Design review: a minibinder against RsmD

A tyrosine, flanked by proline-containing loops, is the most distinctive residue of this site on RsmD, the 16S rRNA (guanine(966)-N(2))-methyltransferase from Actinomycetota. Nothing here has been assayed: all structures and effects on binding are a model's predictions.

Target sequence: MTRIISGEFRGRRIKVPESGTRPTADRVREAIFSSLVSLDAIEDLNVLDLYAGSGALGIEAISRGAKAALFVDSNKSACQTITSNLKDLEISANVSEVKVETLLKTPPAYKFNAPFHLIFLDPPYEYSLEDISKVLDLGLKNSWFSSDAILVVETSKAIKEFVWPDGFESLRDKSYGDTTVWYGQVCKK

Starting binder, 94 residues: SESLRELIERIERRLAELPVDEEIKEYFASLFELVKDTYKTASSREELIEVIERLREQAEKELEELLRESEPSEEHRALLRELFDELFGFFENQ

Modelled complex:
């Protein structure tokens, strides 16, 4: 169990999958959303929660006024947990049980409310930087990310440098215990 | 010549007059947002054409599914197809 920190559902608890996912710590999630508030990157925006796990990041964004969300995870137990959490909170949002890379290889379905303005990317720590870059490239190439999208990537602190691929620029990064959070945006043309 | 925004507004007005399922109207609304964002994001004409072609292919499959489920009249089906073709036809001369 973890809890929603702020907004409409503040203090509500949500379920976490029993295995196969690594939940973002409450402290890290609080810090992420503090940064996103300073970037004016939540209210009335569409959210894409990749490798969603319990859905805590996307649900927090909805609680703080995000317009719509799509949750993506290949793990069946994670998707069942997300769906249960959304039902308990009476949130209408889409959940897709699929590998992120597979989903992003084609343009988004009309029901997903793409393009997305805020993207959370919390892949398994086994992912290489090249794997993460491929996901970013696919999302940009296939019209998943809006032209002004903000991206939030979580890695282990063992990753000392994160080079954003072409089409993105770095905004900032910050480390919290064993996690580094990298903030980027789509380059405006 | 007609801008993409002007074209979409014209299509929206014609669509609003059609007695078709709300899901079909939602489909076009979503498609307009994707097409507008793609037009803003593309860094070259070649990239724009490539991405638009991929969007068109997926969007056409989705429209065919919606028309099969909704079963609008033959006249309304033809009008919906015409609107779809007008949207993507914008990019044939870009």
């Amino acid at each position: 169990m973890t809890r929603i920190i702020s907004g409409e559902f503040r203090g509500r608890r949500i379920k976490v999958p029993e295995s196969g996912t690594r939940p973002t710590a409450d402290r890290v999630r609080e810090a992420i959303f503090s940064s996103l508030v300073s970037l004016d990157a939540i209210e009335d925006l569409n959210v894409l929660d990749l490798y969603a796990g319990s859905g805590a990041l996307g649900i927090e964004a909805i609680s703080r006024g995000a317009k719509a969300a799509l949750f993506v995870d290949s793990n069946k137990s994670a998707c069942q947990t997300i769906t249960s959490n959304l039902k308990d909170l009476e949130i209408s949002a889409n959940v897709s049980e699929v590998k992120v890379e597979t989903l992003l290889k084609t343009p988004p379905a009309y029901k997903f409310n793409a393009p997305f303005h805020l993207i959370f990317l919390d892949p398994p720590y086994e992912y290489s930087l090249e794997d993460i870059s491929k996901v970013l490239d696919l999302g940009l190439k296939n019209s998943w990310f809006s032209s002004d999208a903000i991206l939030v990537v979580e890695t282990s602190k063992a990753i000392k440098e994160f080079v954003w691929p072409d089409g993105f620029e770095s905004l900032r990064d910050k480390s919290y215990g064993d996690t580094t959070v990298w903030y980027g945006q789509v380059c405006k043309k | 010549s007609e801008s993409l925004r002007e074209l979409i507004e014209r299509i929206e007005r014609r669509l609003a007059e059609l007695p078709v399922d709300e899901e079909i109207k939602e489909y076009f609304a979503s498609l307009f947002e994707l097409v507008k964002d793609t037009y803003k994001t593309a860094s070259s004409r070649e990239e724009l054409i490539e991405v638009i072609e991929r969007l068109r292919e997926q969007a056409e499959k989705e429209l065919e599914e919606l028309l099969r489920e909704s079963e609008p009249s033959e006249e309304h089906r033809a009008l919906l197809r015409e609107l779809f073709d007008e949207l993507f036809g914008f990019f044939e001369n870009q």

At the start, binder residues E23, Y27 and S30 on helix 2 and E62 and L66 on helix 3 surround target Y110. Helix 2 continues past target A114 and P115 to the S143 to S147 loop, while helix 3 meets target P107, P108 and N142. Each round modifies the reference, meaning the best design so far, and is judged against it.

1. The binder receives S30I on helix 2, and the predicted outcome for binding is a large decline. S30 lies against target Y110 and hydrogen-bonds to its backbone. Isoleucine removes the hydroxyl and adds bulk, possibly too much for this spot, but the variant has no reliable pose in which to check that. The starting design remains the reference.

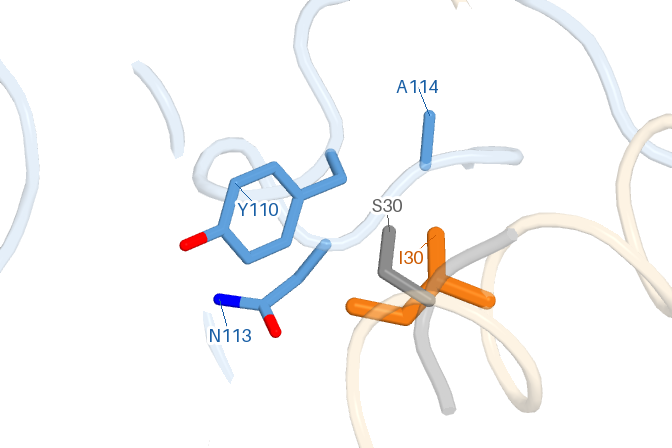
S30I beside target Y110, N113 and A114, with the old side chain in gray, the new one in orange and target residues in blue. Each close-up shows one of several predicted models, with close polar atoms joined by dashes; the text follows the consensus of the predictions, so the two can differ.

2. Engagement of the target by the Y27W variant is predicted to wane sharply. Y27, on helix 2, rests against target Y110, and with tryptophan there the model cannot place the binder with confidence. The larger fused ring may not fit beside the target tyrosine. The replacement is dropped.

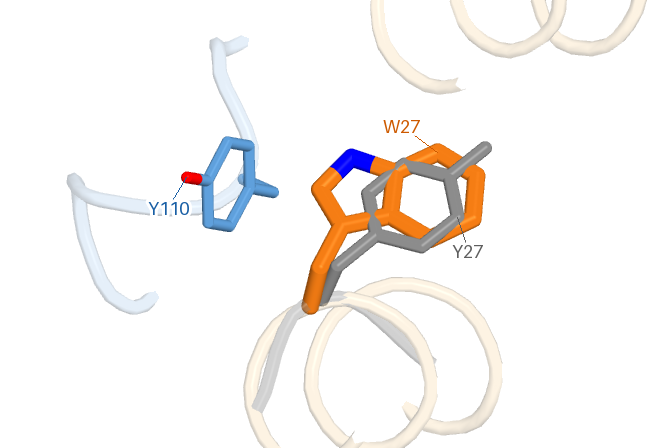
Y27W, overlaid on the reference pose, beside target Y110.

3. The binder bearing E26K+Y27F is expected to stick to the target far better than the reference. On helix 2, E26 has no lasting target contact, whereas K26 lies against target Y110, and F27 preserves the ring contact with that tyrosine. Elsewhere, binder R54 gains a hydrogen bond to the target K141 backbone, while binder T38 and Q58 lose hydrogen bonds. Lysine's long chain and a less polar ring may enclose Y110 better, though neither replacement can be credited alone. Both enter the reference.

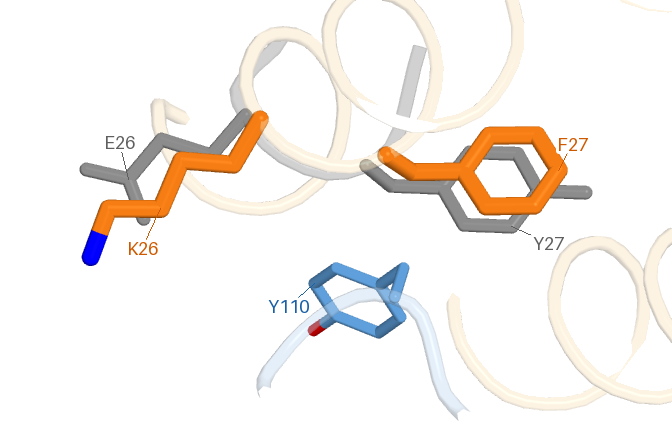
E26K+Y27F beside target Y110.

4. L55M+E62L raises a flag for a large predicted loss of affinity. On helix 3, L55 touches target P107, while E62 touches target A109 and Y110 and hydrogen-bonds to the Y110 backbone. The variant finds no dependable pose. Leucine cannot make glutamate's hydrogen bond, which is a plausible cause, but the methionine may contribute too. Neither is kept.

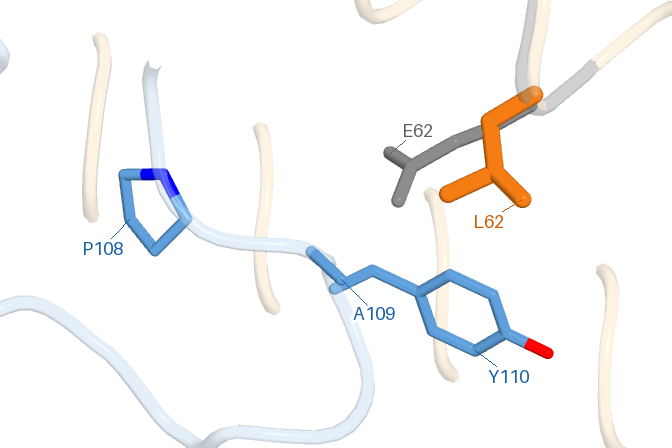
E62L, overlaid on the reference pose, with target P108, A109 and Y110.

5. For Q58I, the computed change in binding is a decrease. Both side chains at this helix 3 position touch target P107. Nearby, binder R54 loses its bond to the target K141 backbone, while binder E50 gains a salt bridge to that lysine. These mixed changes give no clear explanation, although an amide may suit the exposed loop backbone better than a hydrocarbon does. Q58 stays.

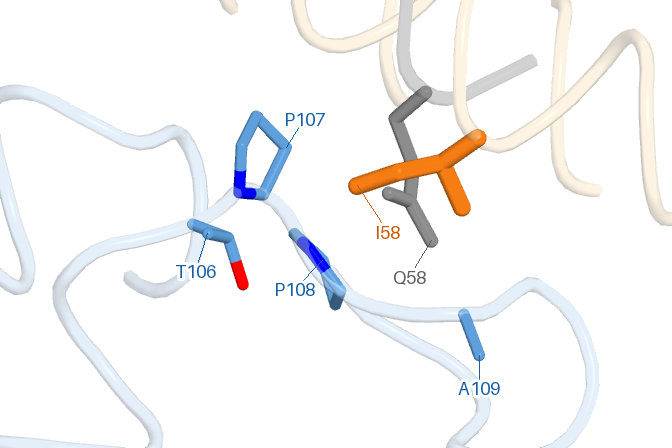
Q58I with target T106, P107, P108 and A109.

6. L34I is made on helix 2, and the modelled outcome for binding is a decline. Leucine spans target P108, A114 and P115, whereas isoleucine reaches only A114. Moving the branch closer to the backbone changes the side chain's shape, and in this reference the lost proline contacts may go uncompensated. The reference is unchanged.

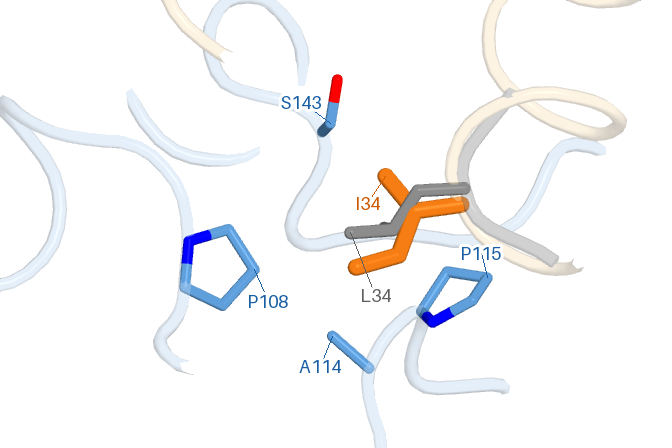
L34I with target P108, A114, P115 and S143.

7. Predicted engagement by the L34K+R54I variant falls steeply. Binder L34 occupies the nonpolar patch at target P108, A114 and P115, and R54, on helix 3, hydrogen-bonds to target N142 and the K141 backbone. No trustworthy pose emerges for the variant. Putting a charge on that patch and removing arginine's hydrogen-bond donors could each be costly. Both replacements are discarded.

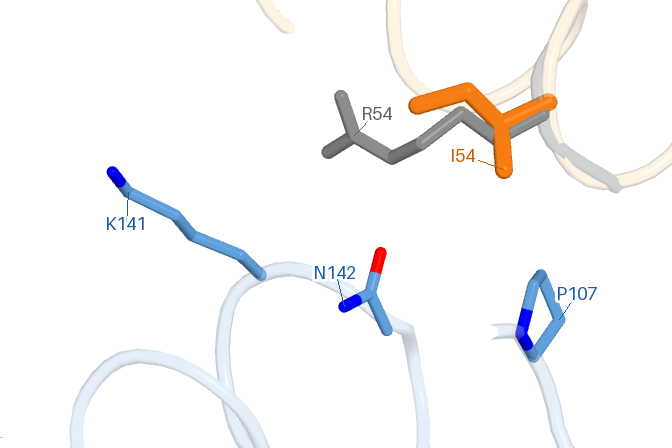
R54I, overlaid on the reference pose, with target P107, K141 and N142.

8. The binder bearing L55Y is predicted to hold the target far less well than the reference. Tyrosine touches target P107 just as leucine does, and binder Q58 even regains its hydrogen bonds to the target backbone, though binder R54 loses its bond to target K141. The ring may be awkward to accommodate on helix 3, but the contacts do not account for so large a drop. L55 is retained.

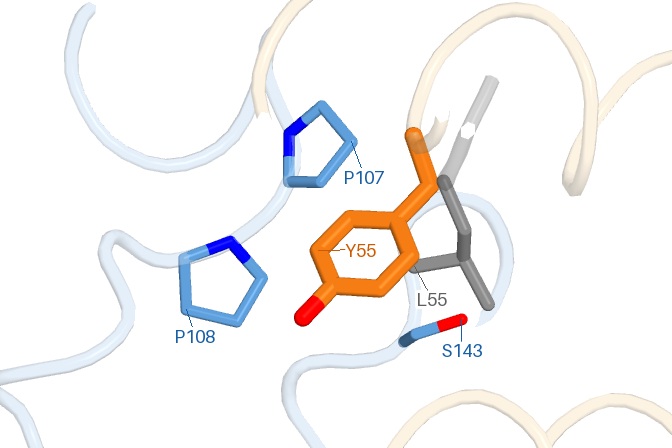
L55Y with target P107, P108 and S143.

9. K40E is flagged for a large computed loss of affinity. Either side chain at this helix 2 position only grazes target S147. With glutamate, however, binder D37 loses its hydrogen bond to the S147 side chain. A new negative charge one helical turn from that aspartate may repel it and disturb its fit. The lysine stays.

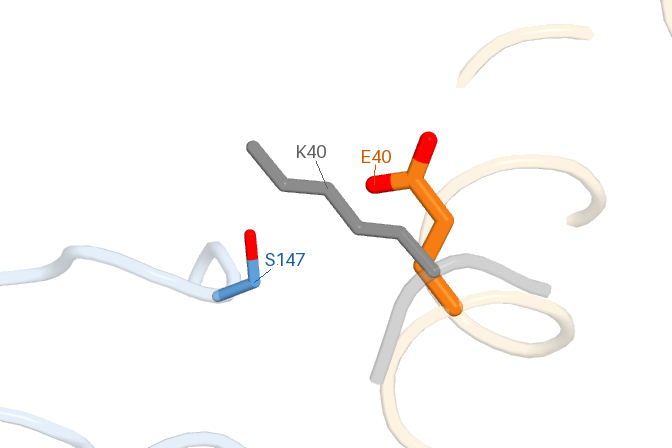
K40E beside target S147.

10. The predicted binding change for Q58R is a large decrease. Binder Q58 touches target P107, whereas arginine also reaches P108 and hydrogen-bonds to target T106 and the P107 backbone. The richer contacts do not explain the result, and they show that added interactions need not make a better design. The reference stands.

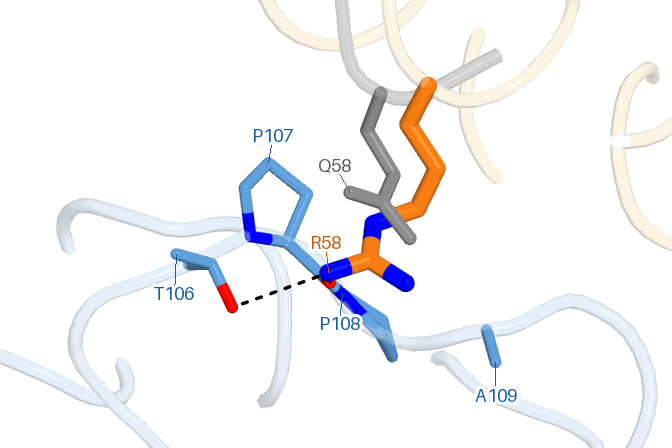
Q58R with target T106, P107, P108 and A109.

11. The binder takes K40Y+R54N, and the expected outcome for binding is a steep decline. Y40 makes no persistent target contact, and the shorter N54 rests on target P107 without arginine's hydrogen bonds to target K141 and N142. Binder D37 also loses contact with target S146 and its bond to the S147 backbone. Polar anchoring seems to suffer on both helices, but the two effects cannot be separated. Neither replacement goes forward.

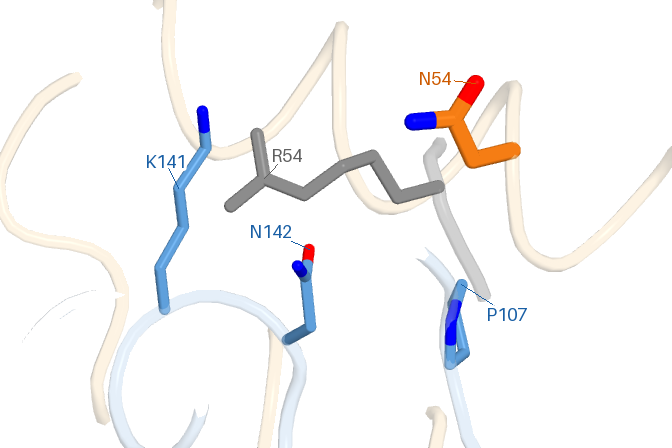
R54N with target P107, K141 and N142.

12. Modelled engagement by the K40T variant wanes. The lysine's glancing contact with target S147 disappears and nothing else shifts, so the contacts explain little. Threonine is a poorer helix former, and lysine's charge may help steady binder D37. K40 is kept.

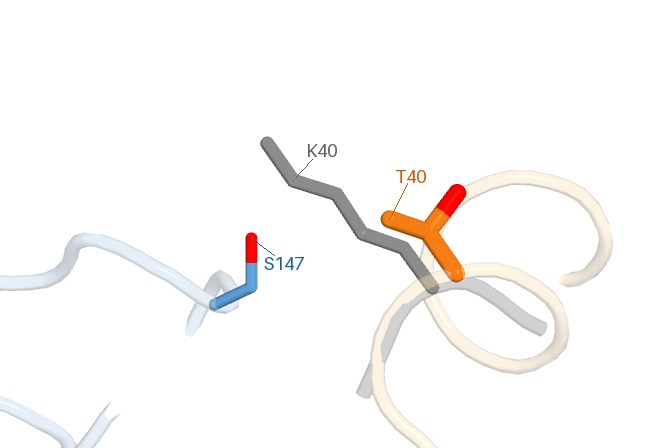
K40T beside target S147.

13. With F27I+K40M, the binder is expected to stick far worse than the reference. The replacements remove the ring that meets target Y110 and the charge near target S147, and the model settles on no convincing pose. Losing aromatic packing may matter, but the other variants at binder position 40 also fare worse, so the blame cannot be assigned. Both are set aside.

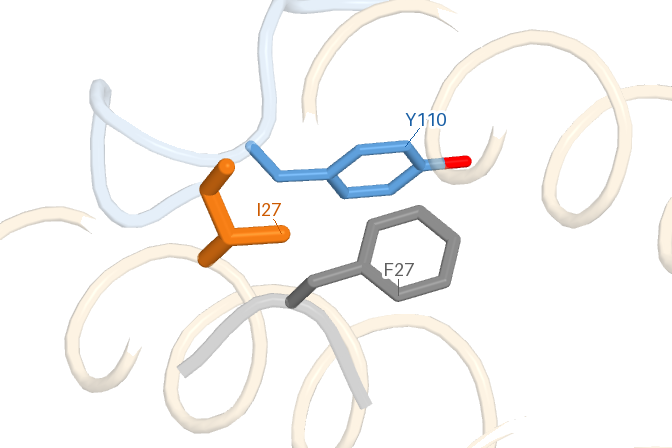
F27I, overlaid on the reference pose, beside target Y110.

14. D37N is flagged for a large predicted gain in affinity. On helix 2, asparagine keeps aspartate's contacts with target P115 and S146 and its bond to the S147 backbone, and trades the bond to the S147 side chain for one to the target F145 backbone. An amide can donate a hydrogen bond to a backbone carbonyl, which a carboxylate cannot, and this probably suits the loop. Binder T38 also regains its bond to target S143 and binder R54 loses its bond to target K141, but the same shifts accompany several declines, so they are poor guides. D37N joins the reference.

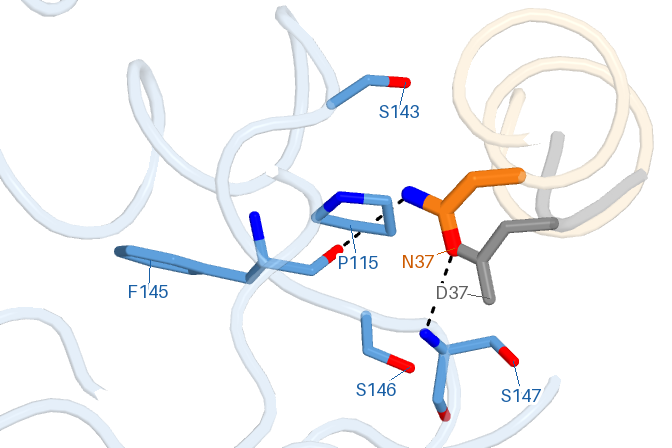
D37N with target P115, S143, F145, S146 and S147.

15. For S30V+L34V, the computed change in binding is an increase. V30 gives up serine's hydrogen bond but lies against both target Y110 and N113, while V34 keeps target A114 and loses P108. Binder E23, E47 and E62 add packing against target Y110, K141 and A109, respectively. Isoleucine fares worse at each position in earlier references, so the smaller valines may let helix 2 seat more snugly, though neither is tested alone. Both are carried forward.

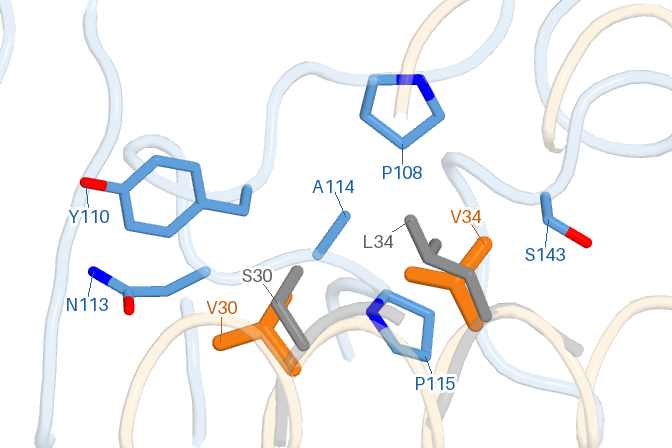
S30V+L34V with target P108, Y110, N113, A114, P115 and S143.

The best design overall carries E26K+Y27F+S30V+L34V+D37N. It is predicted to bind far better than the start, and its interface is modelled with confidence.

Final binder: SESLRELIERIERRLAELPVDEEIKKFFAVLFEVVKNTYKTASSREELIEVIERLREQAEKELEELLRESEPSEEHRALLRELFDELFGFFENQ

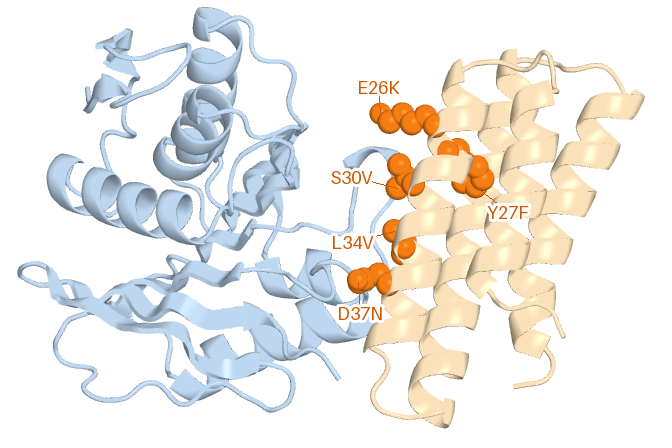
The whole final complex, with the target in pale blue, the binder in pale orange and side chains that differ from the start as orange spheres.

The predictions favor a binder that closely encloses target Y110. That means a modest aromatic ring at binder position 27, packing from V30 and L66, and glutamates at 23 and 62 to hydrogen-bond to the tyrosine and its backbone. K26 arrives together with F27 but is not among the final contacts, so its own value is uncertain. Small nonpolar side chains at binder positions 30 and 34 are favored as a pair over target N113 and A114.

At the target's S143 to S147 loop, the predictions favor neutral hydrogen-bonding groups: binder N37, the only replacement to give a gain on its own, along with T38. Lysine is preferred at binder position 40 despite its light contact. On helix 3, they favor keeping R54 for its bond to target N142, L55 against target P107, and Q58 along the P107 and P108 backbone, with E50 pairing with target K141.

The predictions disfavor larger side chains at binder positions 27, 55 and 58, isoleucine at 30, 34 or 58, and glutamate or threonine at 40. Removing binder R54 or E62, or placing a charge at 34, also looks risky, though that evidence comes only from paired replacements.